Mutating a minibinder against a UspA domain protein

The binder covered a mixed surface on a UspA domain-containing protein from Capitella teleta, where hydrophobic side chains from helices and loops lay beside a strand and were bordered by arginines and glutamates.

Target sequence: MADEQKTTVIIAVDGSEHSKSAIACYVNRIHRPGNHVVLSHVIELPDVSHARESHMSPALLRELWEEEMGKSTEIEKKYQEWMKGHGVADVKIRLEGGLKAGQVICRVADEEHACMIVTGTRGLGTIRRTILGSVSDYLIHHSNCPVVVCRHSTD

Starting binder, 66 residues: SKSLERLKYVDIFFKAVDEAGGNIEKIKKAFRETKREVKENDEYAEDVIELLKFIKKLALEDAEQQ

This is the structural model for those sequences.
Amino acid sequence: MADEQKTTVIIAVDGSEHSKSAIACYVNRIHRPGNHVVLSHVIELPDVSHARESHMSPALLRELWEEEMGKSTEIEKKYQEWMKGHGVADVKIRLEGGLKAGQVICRVADEEHACMIVTGTRGLGTIRRTILGSVSDYLIHHSNCPVVVCRHSTD
Amino acid sequence: SKSLERLKYVDIFFKAVDEAGGNIEKIKKAFRETKREVKENDEYAEDVIELLKFIKKLALEDAEQQ
């Protein structure tokens, strides 16, 4: 009696080179036929602390939000198409909004009943002196499922 | 999908803030209404509500500077 356990894998992406490496790592080393892949991308505004200190208007914030939405949608479609072209038949895109990407990704993984989260070591804006960016560090400490951290070639 | 529905509420709130034209009470009302709609329709509303709170705070600070 095998329950219909769906193998769902979250890939945390943000458009950086580390995200590309995580996707490639998943396709080449992790993927198994029948896996359901969710590309999880959290829309973040760059430098939120500076937005407050710079007294950014709501109109400018809206423009930045809309720009990030458009770029994220385009990048995610490219990732999805690339993965399908490399044998990953079942790929879904999840664009989410939130201030804390790690928390959002953990909640996406819970909602999707994911068995695994795949992420890069760093993302956009990560200081190179650290081993892990804030998102990957958060996922390792708070995820309810296994986390696979894929190293980028320059790591 | 659920993700796209959540993101629509962010767009809706941005539009309402723009239409408020710096009016503090209109901004607060728009936030309460958008928050209510998100809660009624979304089991994972928490992340979007945090983002709406940030946008509201920025909008109120901007309105007070004028």
């Amino acid at each position: 009696m095998a329950d219909e356990q769906k193998t769902t894998v979250i890939i945390a992406v943000d458009g950086s080179e580390h995200s590309k490496s995580a996707i490639a790592c998943y396709v080449n080393r992790i993927h198994r036929p029948g896996n359901h892949v969710v590309l999880s991308h959290v829309i973040e505004l760059p430098d939120v602390s500076h937005a407050r200190e710079s007294h950014m208007s709501p109109a400018l914030l809206r423009e930045l939000w809309e720009e990030e939405m458009g770029k994220s949608t385009e990048i995610e479609k490219k990732y999805q198409e690339w993965m399908k072209g490399h044998g990953v038949a079942d790929v879904k895109i999840r664009l989410e909004g939130g201030l804390k990407a790690g928390q959002v990704i953990c909640r996406v993984a819970d909602e999707e009943h994911a068995c695994m989260i795949v992420t890069g070591t760093r993302g956009l804006g990560t200081i190179r002196r650290t081993i892990l960016g804030s998102v990957s560090d958060y996922l390792i400490h708070h995820s309810n499922c296994p986390v696979v951290v894929c190293r980028h070639s320059t790591d | 999908s659920k993700s796209l529905e959540r993101l629509k509420y962010v767009d809706i709130f941005f539009k309402a803030v723009d239409e408020a034209g710096g009016n503090i009470e209109k901004i607060k009302k728009a936030f309460r209404e958008t928050k209510r709609e998100v809660k009624e329709n979304d089991e994972y509303a928490e992340d979007v509500i945090e983002l709406l709170k940030f946008i509201k705070k920025l909008a109120l600070e901007d309105a007070e500077q004028q």

All structures and outcomes here were in silico predictions of binding, not measurements. Each variant was built from and compared with the baseline, the best design so far. Mutations always refer to the binder, and because they came in groups, explanations are inferences.

Leu7Ala, Phe14Tyr and Asp62Leu ranked far lower, with no reliable placement on the target. In the binder's first helix, Leu7 had rested against target Trp65 and Met69, and Phe14 against target Leu61, Arg62 and Trp65. Shrinking one and adding a hydroxyl to the other may have spoiled that hydrophobic fit.

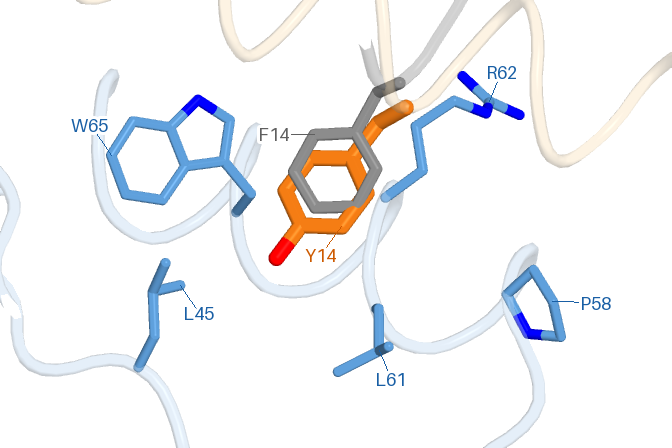
Phe14Tyr near target Leu61, Arg62 and Trp65, with the old side chain gray, the new one orange and target residues blue. These views use one predicted model apiece and draw its polar contacts as dashes; the text goes by what most predictions agree on, which may be fewer bonds.

Arg6Ile, Phe54Pro, Ala59Ser and Gln65Lys were computed to be strongly unfavorable, leaving the binding mode uncertain. Arg6 had formed salt bridges with target Glu96 and Glu111, which isoleucine cannot do, and proline at 54 probably disrupted the third helix.

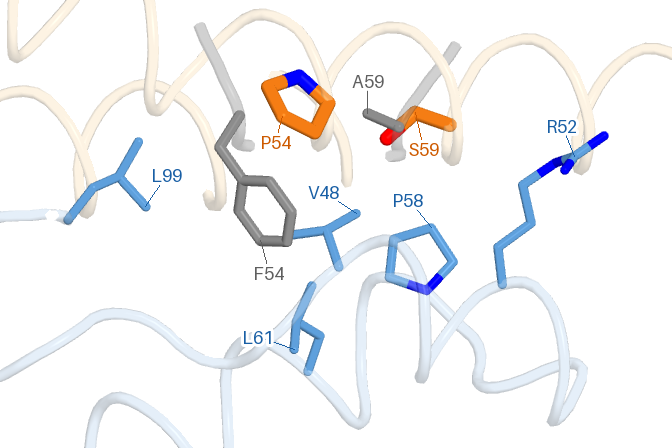
Phe54Pro and Ala59Ser with target Val48, Arg52, Pro58 and Leu99.

Ser3Glu, Val48Pro and Asp62Arg ranked much lower and gave no dependable complex. Ser3 had hydrogen-bonded to target Arg94 and Glu96. Glutamate might be repelled by the latter, while proline again risked breaking the third helix.

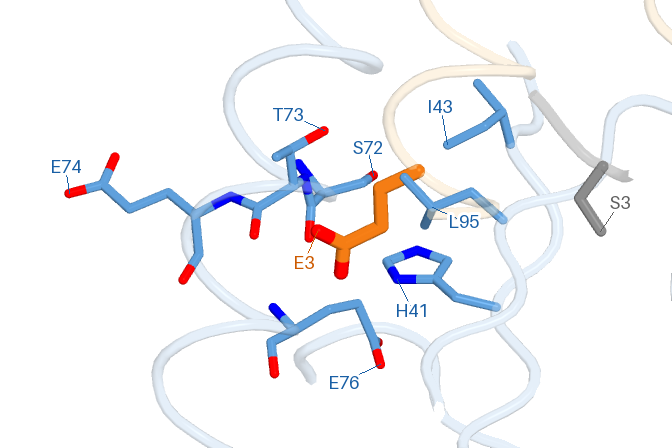
Ser3Glu, overlaid on the earlier design's pose, with target His41, Ile43 and Glu76.

Glu50Ile, Leu58Gln and Asp62Ile left the ranking about level, so the baseline stayed. Ile50 met target Leu99, Gln58 hydrogen-bonded to the backbone of target Met56, and Ile62 traded target Pro58 for His55 and Ser57. Loss of the bridge from binder Arg6 to target Glu111 may have offset these gains.

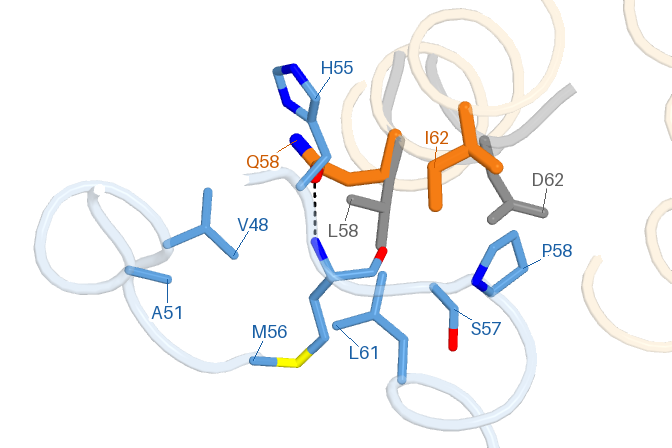
Leu58Gln and Asp62Ile with target His55, Met56, Ser57 and Leu61.

Arg6Glu, Asp18Glu and Glu46Gln were computed to be unfavorable. Glu18 gained a salt bridge with target Arg62, but position 6 lost its bridges to target Glu96 and Glu111, and position 46 its bridge to target Arg107. The lost charge pairing plausibly outweighed the gain.

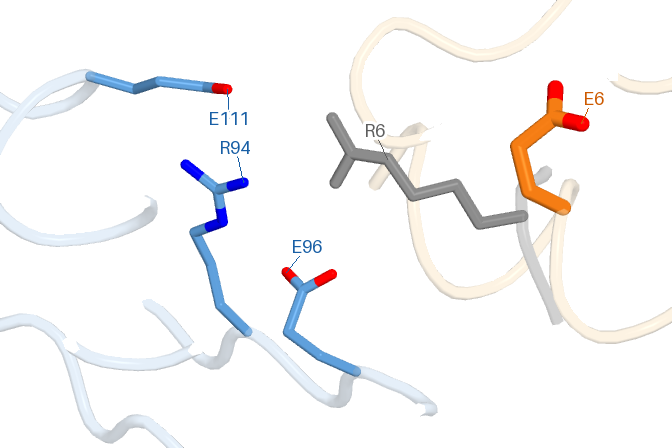
Arg6Glu with target Arg94, Glu96 and Glu111.

Glu50Met, Leu51Ser and Ile55Leu ranked lower. Leu51, in the third helix, had lain against target Trp65, Gly97, Gly98 and Leu99. Serine instead touched target Leu45 and hydrogen-bonded to the Pro46 backbone, probably a poor replacement for leucine's nonpolar bulk.

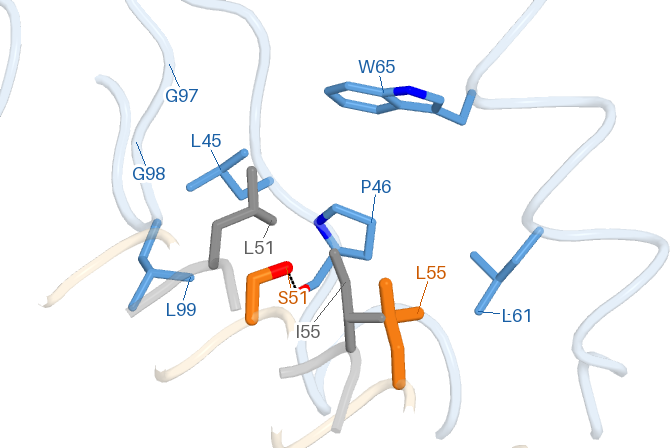
Leu51Ser and Ile55Leu with target Leu45, Pro46, Trp65 and Leu99.

Leu7Phe, Val10Ala and Glu61Asp also fell below the baseline. Phe7 kept leucine's partners, but Ala10 no longer reached target Trp65, and binder Asp47 lost target Val104. Thinner coverage of the tryptophan was one likely cost.

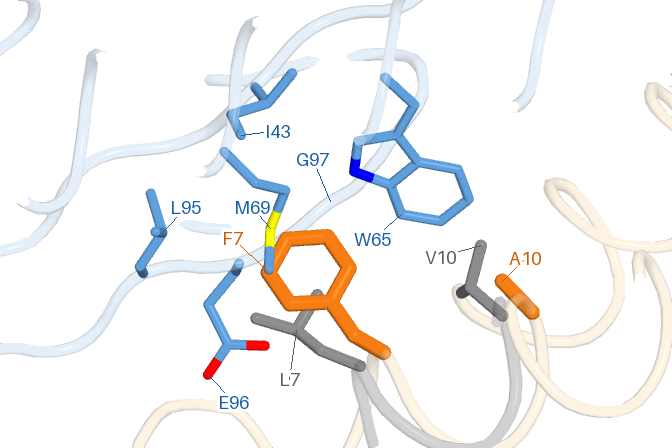
Leu7Phe and Val10Ala with target Trp65, Met69 and Leu95.

Arg6Trp, Val17Leu and Asp62His were computed to be unfavorable. Trp6 gave up the salt bridges and settled against target Trp65, Leu95 and Glu96, all of which binder Leu7 lost. The large ring seemed to displace its neighbor, and new contacts from His62 to target His55 through Ser57 did not compensate.

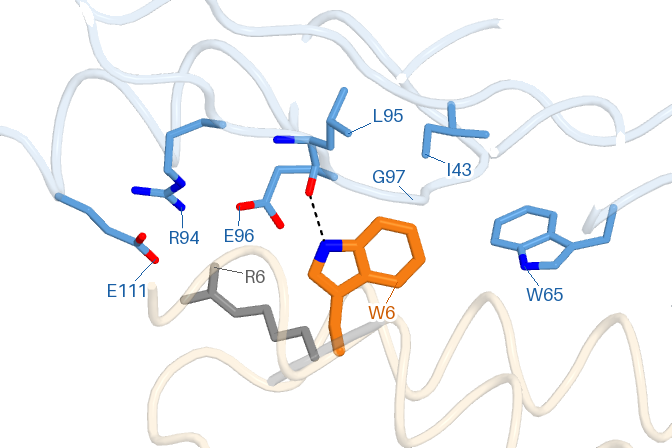
Arg6Trp with target Trp65, Leu95, Glu96 and Gly97.

Ser3Asp, Glu46Asp, Leu51Lys and Glu61Asp ranked far lower, and the binder could not be placed with confidence. Lysine brought a charge to the hydrophobic site by target Trp65 and Leu99, and aspartate at 3 may have repelled target Glu96.

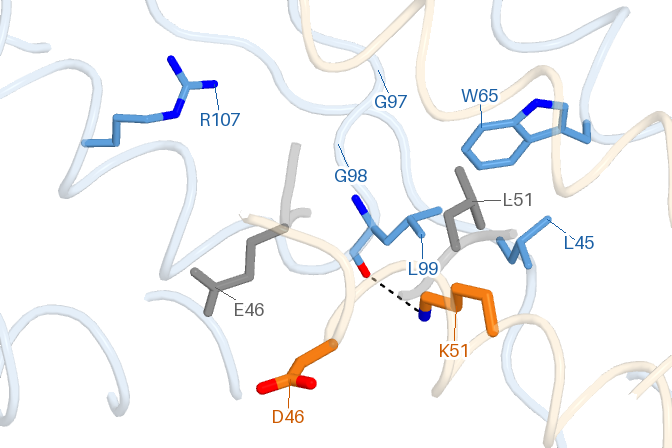
Leu51Lys and Glu46Asp with target Trp65, Leu99 and Arg107.

Val17Lys, Ala59Met and Asp62Gln were computed to be highly unfavorable, with no trustworthy docking. All the original residues had bordered target Pro58, where longer side chains may have been crowded, though no contacts were available to show it.

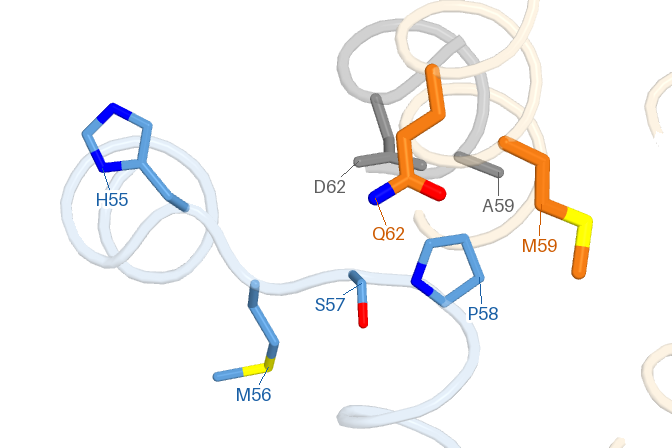
Asp62Gln and Ala59Met with target His55, Met56, Ser57 and Pro58.

Tyr44Asn, Phe54Val and Leu58Ala ranked higher and became the baseline. In a binder loop, Asn44 hydrogen-bonded to target Glu111, which tyrosine had merely rested against. Val54 kept target Val48 and Leu99 while exchanging Arg52 and Leu61 for Leu45. Binder Ile55 also reached target Leu45, suggesting that smaller side chains let the third helix sit more snugly.

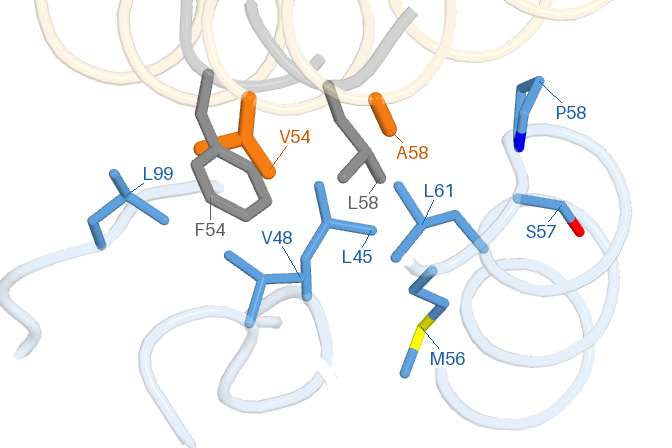
Phe54Val and Leu58Ala with target Leu45, Val48, Leu61 and Leu99.

Val10Glu, Asn44Asp and Ile55Leu ranked far below this baseline and yielded no credible arrangement. Glutamate put a charge where valine had covered target Trp65, and aspartate replaced a hydrogen-bond donor with a charge likely to repel target Glu111.

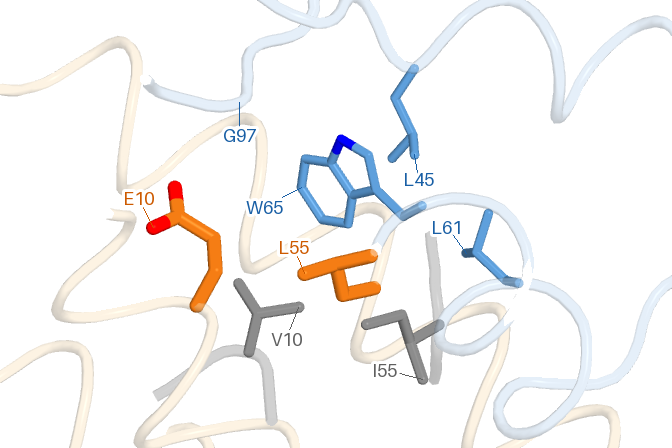
Ile55Leu and Val10Glu with target Leu45, Leu61 and Trp65.

Phe14Ile, Ala58Leu and Glu61Phe were computed to be strongly unfavorable. Ile14 held target Arg62 and Trp65 but lost Leu61, and Phe61 found no lasting partner. Binder Glu50 and Leu51 lost target Leu99 and Gly98 respectively, perhaps because renewed bulk at 58 shifted the helix.

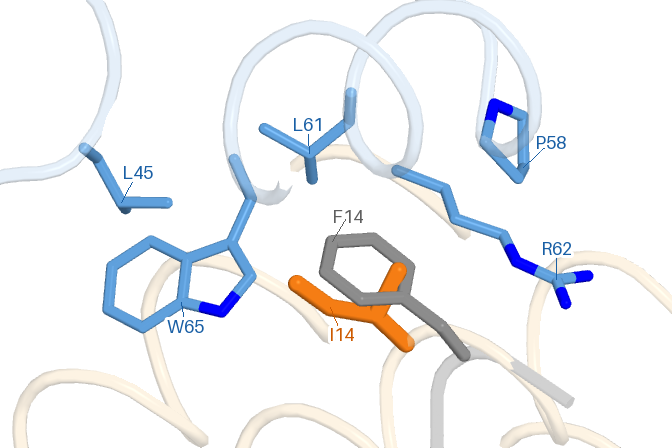
Phe14Ile with target Leu61, Arg62 and Trp65.

Leu7Ile, Lys15Asp and Val48Thr were computed to be favorable and were carried forward. Lys15 had grazed the like-charged target Arg62, whereas aspartate formed a salt bridge with it, the most apparent gain. Ile7 retained target Trp65, Met69 and Leu95, and Thr48 made no stable contact.

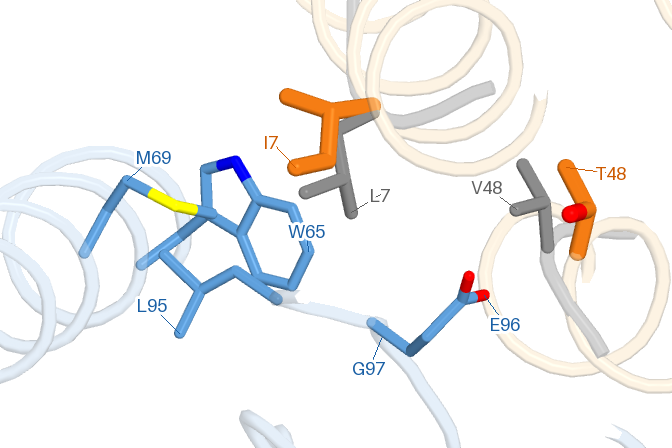
Leu7Ile and Val48Thr with target Trp65, Met69, Leu95 and Gly97.

Asp11Gln, Phe14Met, Asp62Thr and Gln65Leu ranked lower. Gln11 added a hydrogen bond to target Glu66, but Met14 lost target Leu61, as isoleucine had, and binder Ala59 left target Pro58. Phenylalanine's broad ring apparently spanned this site better.

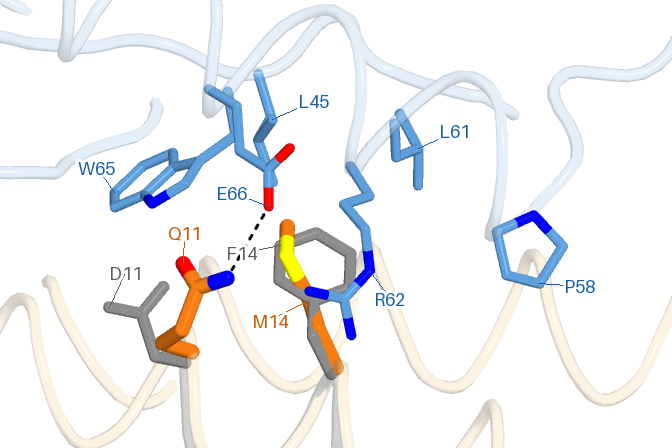
Phe14Met and Asp11Gln with target Leu61, Arg62, Trp65 and Glu66.

Ser3Trp, Asp15Glu, Ala59Tyr and Gln65His ranked much lower. Trp3 lost the hydrogen bonds to target Arg94 and Glu96 but made one to Glu111. Glu15 lost the bridge to target Arg62, though binder Asp18 gained one. Tyr59 stayed against target Pro58 and may have pushed binder Val17 off it. These exchanges did not fully explain so large a drop.

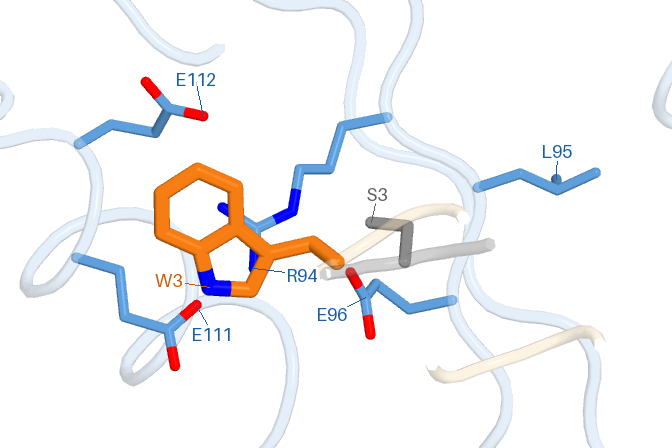
Ser3Trp with target Arg94, Glu96 and Glu111.

Ser3Gly, Asp11Asn, Asp47Leu and Lys57Ser ranked higher and were kept. Leu47 surrendered a salt bridge with target Arg107 but lay against Gln103, Val104 and Arg107, suggesting that this patch suited a nonpolar side chain. Ser57 hydrogen-bonded to target Arg52, which lysine's charge would tend to repel. Gly3 bonded to target Glu96 through its backbone, and Asn11 preserved the hydrogen bond to target Trp65.

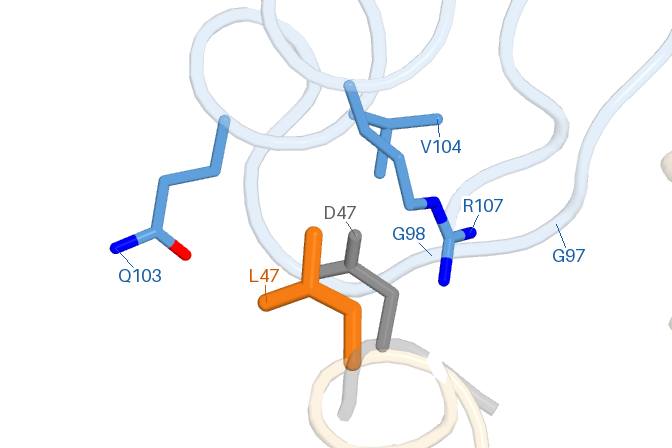
Asp47Leu with target Gln103, Val104 and Arg107.

That variant was the best overall, ranking far above the start with a confidently predicted interface. It carried Ser3Gly, Leu7Ile, Asp11Asn, Lys15Asp, Tyr44Asn, Asp47Leu, Val48Thr, Phe54Val, Lys57Ser and Leu58Ala.

Final sequence: SKGLERIKYVNIFFDAVDEAGGNIEKIKKAFRETKREVKENDENAELTIELLKVIKSAALEDAEQQ

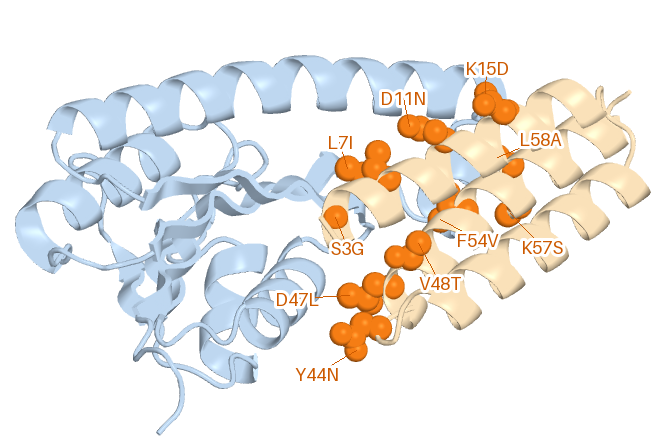
The final complex, with the target pale blue, the binder pale orange and side chains that differ from the start as orange spheres.

The predictions favored a hydrophobic center around target Trp65, supplied by binder Ile7, Val10, Phe14 and Leu51, with Asn11 providing a hydrogen bond. Binder Val54 and Ile55 extended it over target Leu45, Val48 and Leu99, and Leu47 covered target Val104. Compact residues at binder positions 17, 58 and 59 suited the region near target Pro58.

At the rim, they favored complementary polar groups: binder Arg6 for target Glu96 and Glu111, Asn44 for target Glu111, Asp15 and Asp18 for target Arg62, and Ser57 and Glu61 for target Arg52. Although no mutation was tested alone, the lower-ranking variants argued against prolines in the third helix, charged or undersized residues in the hydrophobic center, replacing binder Phe14 or Arg6, and acidic or bulky side chains at binder position 3.